Substitutions in a minibinder against a single-stranded DNA-binding protein

The starting design is a 79-residue minibinder with an N-terminal loop and three helices, set against the strands and loops of a gammaproteobacterial single-stranded DNA-binding protein. No experimental measurements are used here: all structures and binding effects are computational predictions.

Target sequence: MGTPVVWEGNVGNAAEHRSFANGNKDPRHMLRLNVMFDNSIPDGQGGFKDRGGFWSNVEWWHQDAERFAELFQKGMRVLVIGRAIMDTWKDKQTGEDVSALKVEASRIAILPHRIEQVILASNGNGQRPANHQQGQGRSQTSGGQAQNVPQPSPEDMRQYGEGFDDDIPL

Starting design: DDQFGVFRSVSAMRRFMEDGGFDRHMDRMERNMLREFRELYREQGRPATDAEVREFLRHFRRNRQQLRQLFLNHLRRLQ

Predicted complex (target, then binder):
């Protein structure tokens, strides 16, 4: 129930990571961004909303979402590839159906507009001794968040969008 | 102005789609994105060609139409 999008904008807040129980399987991980989607040249503040853009939550389900979330900082320019969908829930006070646009990302690329330096992860220099590094990888599934968190329906998880227009610094 | 893509009721969403709010927002976004697209080429020493502009706009307008249908389909389900 969504439409494919390729949208560009600026990150409004540090990314949040969340972990969800997945029955007897490894937890599912997600990062969430608030992005000001528009075409304006970032001027550092204030003008983005007024230039015909719009804020939207972006959610990216990925087993490495905790590490990825640490990479996304306020003010970064990003390109988001994913699906735009409409969440809906009932307003607790009025009973009205509230609808909100969000993007379920399949890729988020950081554009270089505000990056001074990039440091790549090292995987070892040179020809390490022949004791073979194949088994040295730390599994990214060691989280230990095997909490029995209820598996809410996707709509329940998306209902967190009630605080959706949060205090994004402008 | 209220946040684009957030509707506190079915009536608000219907008015937004019927009163031209979607098209005004997307027209503004298209103009801004095209300006940025052209500026990126100028920073690299040449203007974008007409063909490059047409391809950019074709992609944007396809996404715009898909987003319109997303909103309209969602509205239909709520009514």
């Amino acid at each position: 129930m969504g439409t494919p999008v390729v949208w560009e904008g600026n990150v409004g807040n540090a990314a949040e990571h969340r972990s969800f129980a997945n029955g007897n399987k490894d937890p599912r991980h997600m990062l969430r961004l608030n992005v000001m989607f528009d075409n304006s040249i970032p001027d550092g503040q204030g003008g983005f909303k007024d230039r015909g853009g719009f804020w939207s939550n972006v959610e990216w389900w990925h087993q490495d979402a905790e590490r990825f979330a640490e990479l996304f900082q306020k003010g970064m320019r990003v390109l988001v590839i994913g699906r735009a969908i409409m969440d809906t829930w009932k307003d607790k006070q009025t009973g009205e159906d509230v609808s909100a646009l969000k993007v379920e990302a399949s890729r988020i690329a950081i554009l270089p507009h505000r990056i001074e330096q990039v440091i790549l992860a090292s995987n070892g220099n040179g020809q390490r001794p022949a004791n073979h590094q194949q088994g040295q990888g730390r599994s990214q599934t060691s989280g230990g968040q095997a909490q029995n968190v209820p598996q809410p329906s996707p709509e329940d998880m998306r209902q967190y969008g009630e605080g959706f227009d949060d205090d994004i610094p402008l | 102005d209220d946040q684009f893509g957030v509707f506190r009721s079915v009536s608000a969403m219907r008015r937004f789609m019927e009163d031209g709010g979607f098209d005004r927002h997307m027209d503004r976004m298209e103009r801004n994105m095209l300006r940025e697209f052209r500026e990126l080429y100028r920073e690299q020493g040449r203007p974008a060609t007409d063909a490059e502009v047409r391809e950019f706009l074709r992609h944007f307008r396809r996404n715009r139409q898909q987003l319109r249908q997303l909103f309209l389909n969602h509205l239909r389900r709520l009514q």

The binder's loop pairs with a target strand through backbone hydrogen bonds, Gly5 to target Leu101 and Phe7 to target Ser99. Helix 2 lies along target Asn39 and the stretch from Arg51 to Phe54, while helix 3 covers target Trp7, Met86 and Leu101. All substitutions are in the binder.

Trial 1. Judged against the starting design, F4W/R28Y/L67G confers greatly diminished predicted binding. Originally, Phe4 rests on target Phe54 and Leu101, Arg28 on target Arg51 and Gly52, and Leu67 on target Trp7. The variant has no reliable placement. Glycine removes a nonpolar contact and may loosen helix 3, but the three effects cannot be separated.

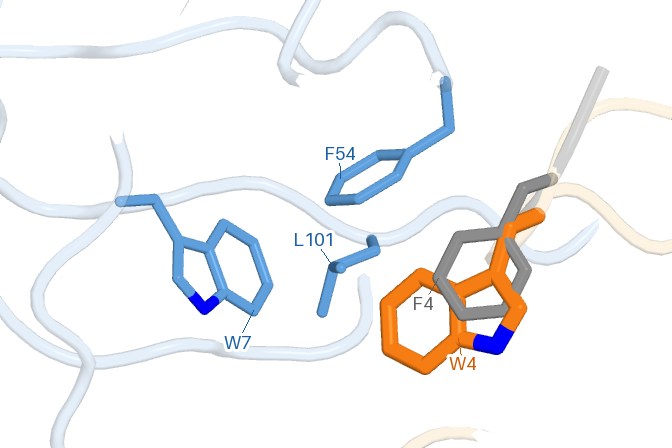
F4W near target Trp7, Phe54 and Leu101, with the old side chain gray, the new one orange and target residues blue. These views use one predicted model apiece and draw its polar contacts as dashes; the description keeps to bonds found in a majority of the models.

Trial 2. With L70K, the computed affinity falls sharply. Leu70 sits against target Thr3, Ala84, Ile85 and Met86, whereas the lysine variant finds no dependable pose. This largely nonpolar patch probably accommodates a charge poorly.

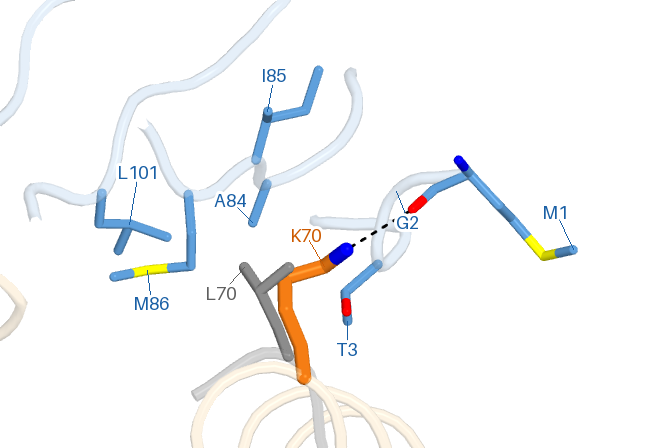
L70K with target Thr3, Ala84, Ile85 and Met86.

Trial 3. In the M33Y variant, the binder's modelled hold is stronger. Met33 in helix 2 touches target Asn39 and hydrogen-bonds to it through its backbone; Tyr33 lies against target Asp38 instead. The ring may offer this loop a broader, firmer surface. M33Y is carried forward.

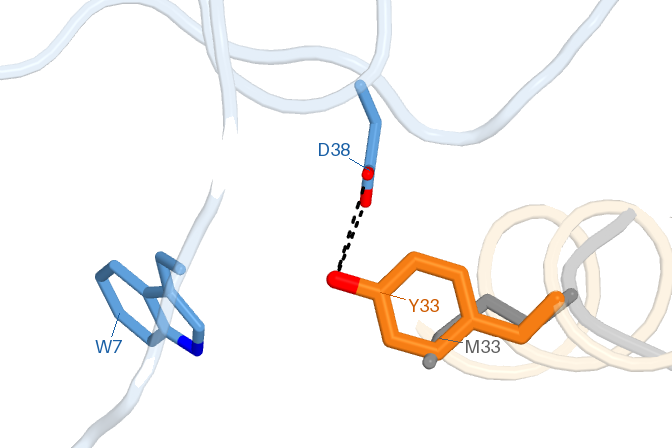
M33Y near target Trp7 and Asp38, with the old binder laid onto the new pose.

Trial 4. Our model estimates that F7Y/L67P/L78F greatly diminishes binding relative to the best design so far. The pose shifts. Tyr7 retains the backbone pairing with target Ser99 but no longer leans against it, Pro67 still meets target Trp7, and Phe78 reaches target Asp97, which leucine only grazed. Proline may distort helix 3, although its effect is not isolated.

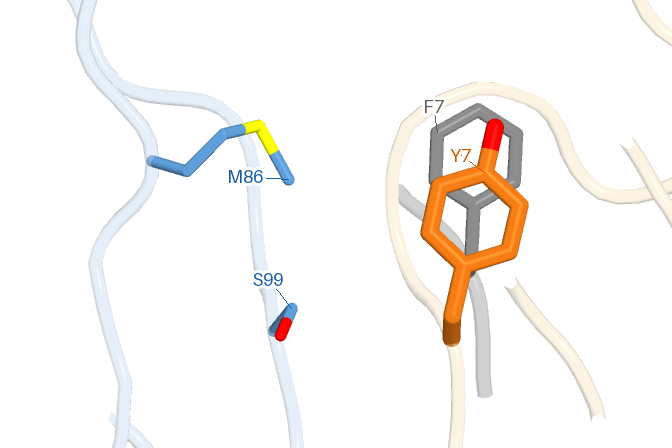
F7Y with target Met86 and Ser99.

Trial 5. E36N is predicted to improve binding. Glu36 in helix 2 forms a salt bridge with target Arg51, while Asn36 hydrogen-bonds to target Asn39. Binder Met29 also gains contact with target Trp7, and binder Arg28 bonds to the backbone of target Lys49. A short, neutral amide may fit this loop well enough to outweigh the lost charge pair. E36N is retained.

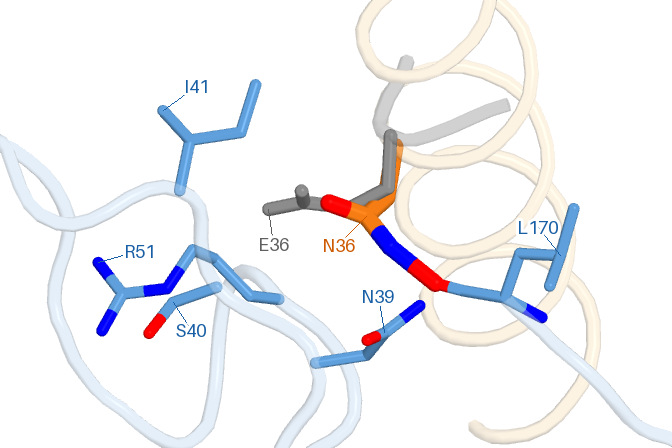
E36N with target Asn39, Ser40, Ile41 and Arg51.

Trial 6. Judged against the best design so far, F7L/L40M/Y41F confers much weaker predicted binding, with no trustworthy pose. Phe7 had covered target Met86 and Ser99, whereas Leu40 and Tyr41 had no persistent target contact. Loss of the ring is a plausible cause, but changes within helix 2 could also contribute.

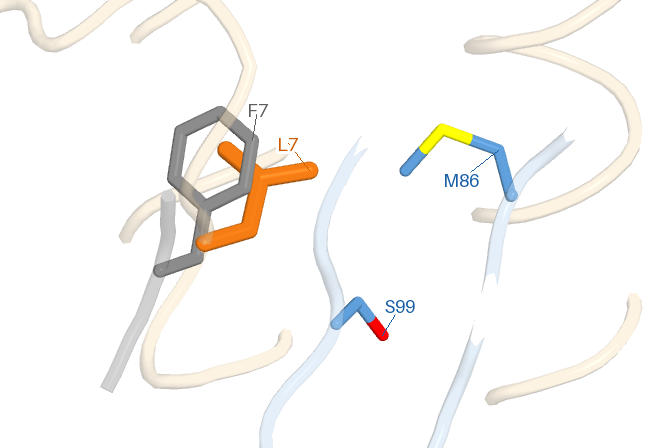
F7L with target Met86 and Ser99.

Trial 7. With F71E, the computed affinity drops steeply. Phe71 in helix 3 lies on target Met86 and Leu101, and the variant cannot be placed with confidence. Glutamate would bring a carboxylate against side chains that cannot compensate for its loss of water.

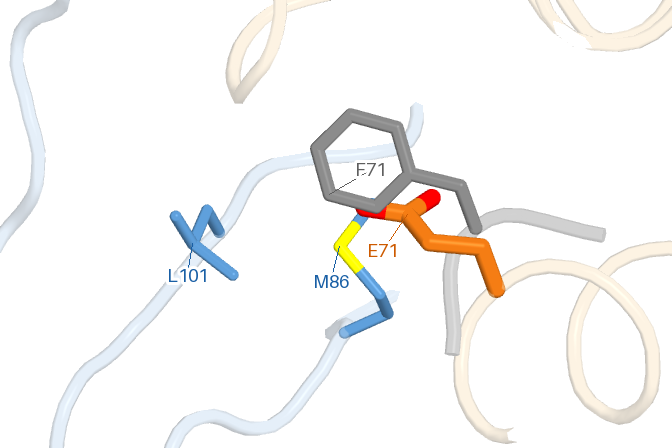
F71E with target Met86 and Leu101.

Trial 8. In the H25T variant, the modelled hold is weaker. His25 in helix 2 touches target Gly52 and Phe54 and hydrogen-bonds to the Gly52 backbone. Threonine makes no lasting contact, presumably because it is too short.

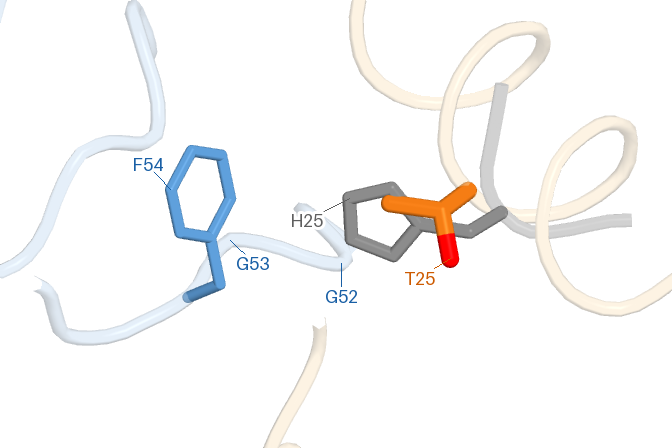
H25T with target Gly52, Gly53 and Phe54.

Trial 9. Our model estimates that H59Q leaves binding about the same. Neither side chain at this helix 3 position engages the target consistently, which fits the outcome. His59 stays.

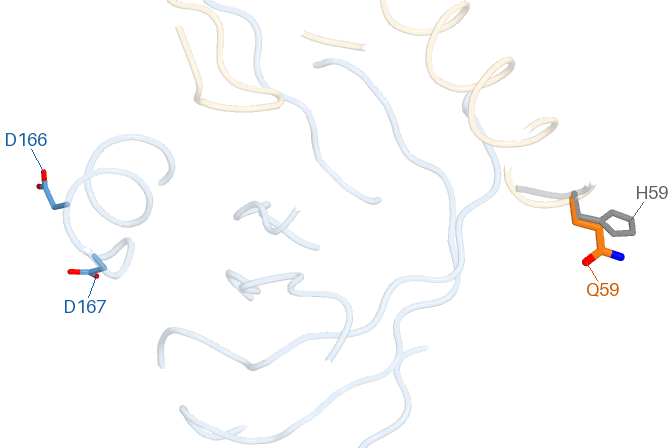
H59Q with target Asp166 and Asp167.

Trial 10. M13D is expected to impair binding severely. Met13 in helix 1 only brushes target Met86 and Ser99, yet the variant has no reliable pose. Such light contact does not explain the loss; aspartate may disturb the binder's own fold.

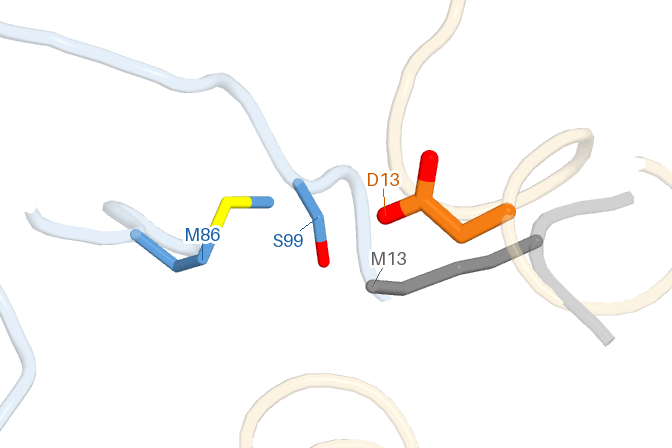
M13D near target Met86 and Ser99, with the variant laid onto the earlier design's pose.

Trial 11. Judged against the best design so far, G5F/M29I/N63E confers improved predicted binding. Phe5 keeps the backbone bond to target Leu101 and adds a ring against Leu101 and Phe54, a nonpolar surface that glycine cannot cover. Ile29 stays on target Phe54 but trades Trp7 for Gly53. Glu63 hydrogen-bonds to target Trp7, whereas Asn63 bonded to the backbone of target Pro4. The pose shifts: binder Gln3 now pairs with the backbone of target Trp55, and binder His25 leaves target Gly52. No single substitution can be credited, and all three are carried forward.

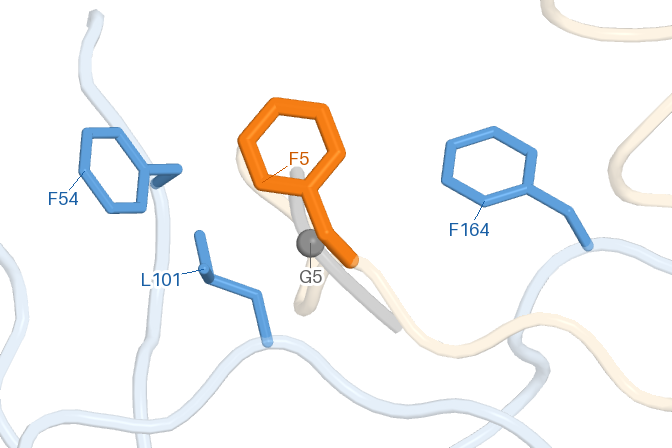
G5F with target Phe54, Leu101 and Phe164.

Trial 12. With Y33M/N36E/H74E, the computed affinity falls. Tyr33 and Asn36 had been hydrogen-bonding to the backbone of target Phe37 and Asp38, respectively. Both bonds disappear, although Met33 still touches target Asp38 and Glu36 forms a salt bridge with target Lys49. Glu74 exchanges histidine's bond to target Ser99 for one to Thr88. The result agrees with trials 3 and 5, but H74E may share responsibility.

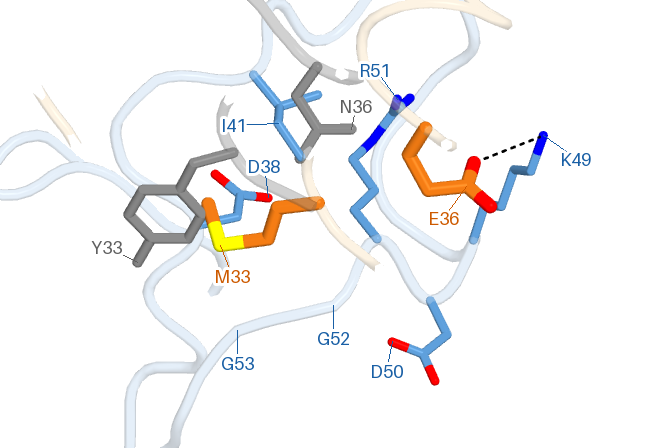
Y33M/N36E with target Asp38, Lys49, Arg51, Gly52 and Gly53.

Trial 13. In the L67D variant, the modelled hold is far weaker. Leu67 rests on target Trp7, which aspartate scarcely reaches, and binder Arg8 loses its bonds to the backbone of target Gly161 and Glu162. A short, charged side chain is probably a poor partner for the indole ring.

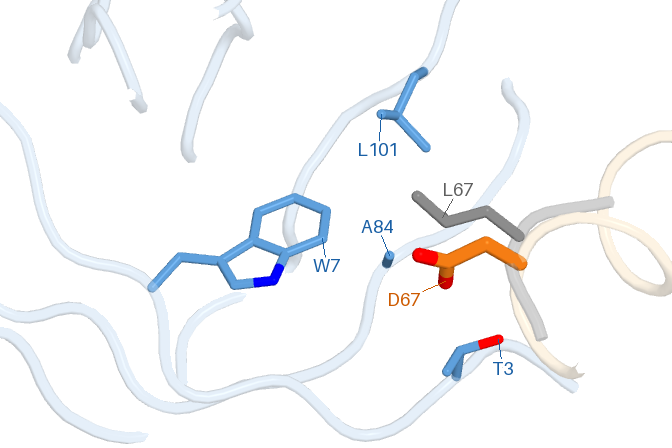
L67D with target Thr3, Trp7, Ala84 and Leu101.

Trial 14. Our model estimates that L70K, now on the newer background, diminishes binding. Lys70 keeps leucine's contacts with target Ala84 and Met86 and hydrogen-bonds to target Thr3 and the Ala84 backbone. It loses target Ile85, however, and binder Phe7 leaves target Met86. As in trial 2, leucine appears to suit this patch better, despite the new polar bonds.

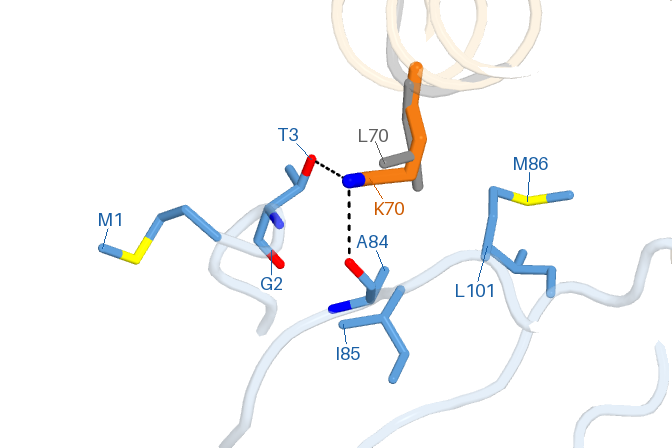
L70K with target Thr3, Ala84, Ile85 and Met86.

Trial 15. F56N/L70F/F71L is predicted to impair binding greatly. Asn56 loses phenylalanine's faint contact with target Asn39. Phe70 extends beyond leucine's footprint to target Gly2, Thr3 and Leu101, while Leu71 keeps target Met86 but gives up Leu101. The swap may fit less well despite remaining nonpolar, or F56N may weaken the binder's fold.

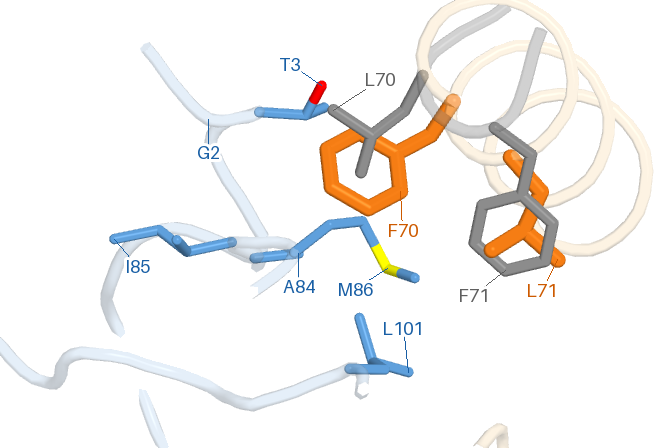
L70F/F71L with target Thr3, Ala84, Ile85, Met86 and Leu101.

Trial 16. Judged against the best design so far, R28S confers diminished predicted binding. Arg28 hydrogen-bonds to the backbone of target Gly53, which serine seems too short to reach. Binder Arg8 also loses its bonds to target Gly161, Glu162 and Phe164.

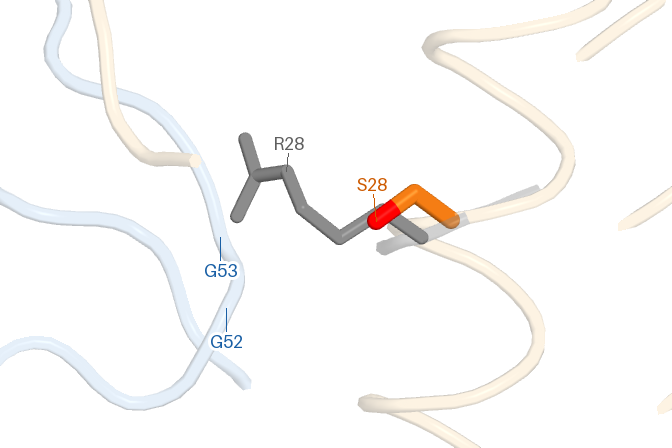
R28S with target Gly52 and Gly53.

Trial 17. With N32K, the computed affinity declines. Lys32 keeps asparagine's contact with target Gly52 and adds Asp50, but binder Asp2 and Arg28 lose their bonds to the backbone of target Gly53. The longer side chain may unsettle these neighbors.

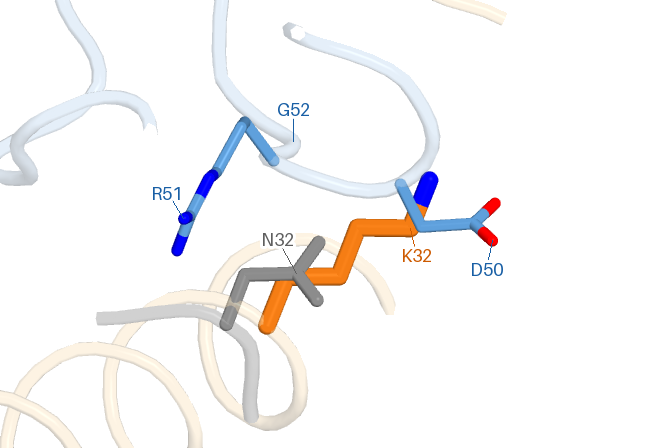
N32K with target Asp50, Arg51 and Gly52.

The best design overall comes from trial 11 and carries G5F/M29I/M33Y/E36N/N63E. Its interface is confidently modelled, and its predicted binding is far better than that of the starting design.

Final design: DDQFFVFRSVSAMRRFMEDGGFDRHMDRIERNYLRNFRELYREQGRPATDAEVREFLRHFRRERQQLRQLFLNHLRRLQ

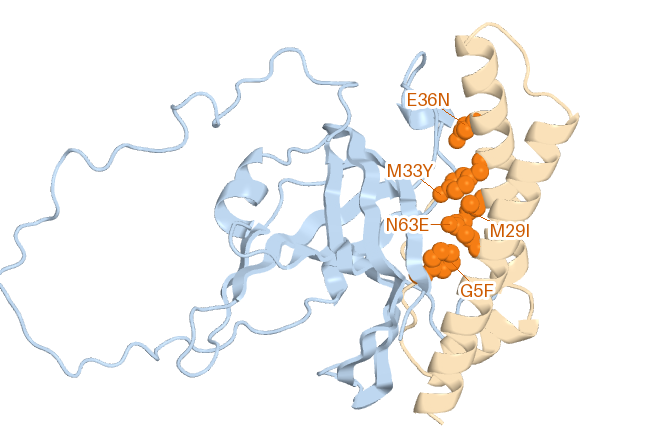
The final complex, with the target pale blue, the binder pale orange and side chains that differ from the start as orange spheres.

The predictions favor a nonpolar center, with binder Leu67 on target Trp7, Leu70 on target Ala84 to Met86, and Phe71 on target Met86 and Leu101. Beside it, the binder's loop pairs with target strands and presents Phe5 and Phe7, although neither ring is tested alone. The target's acidic C-terminal tail also meets binder Arg8, Ser9 and Ser11, positions that no trial varies.

Along helix 2, the predictions favor side chains that reach the backbone of the target's loops: a long hydrogen-bond donor such as Arg28, an aromatic Tyr33 and a neutral Asn36. His25, which ends up against target Phe164, and the compact Asn32 are also preferred to the replacements tried. The predictions weigh against charge at binder positions 13, 67, 70 and 71, short side chains at 25 and 28, and lysine at 32.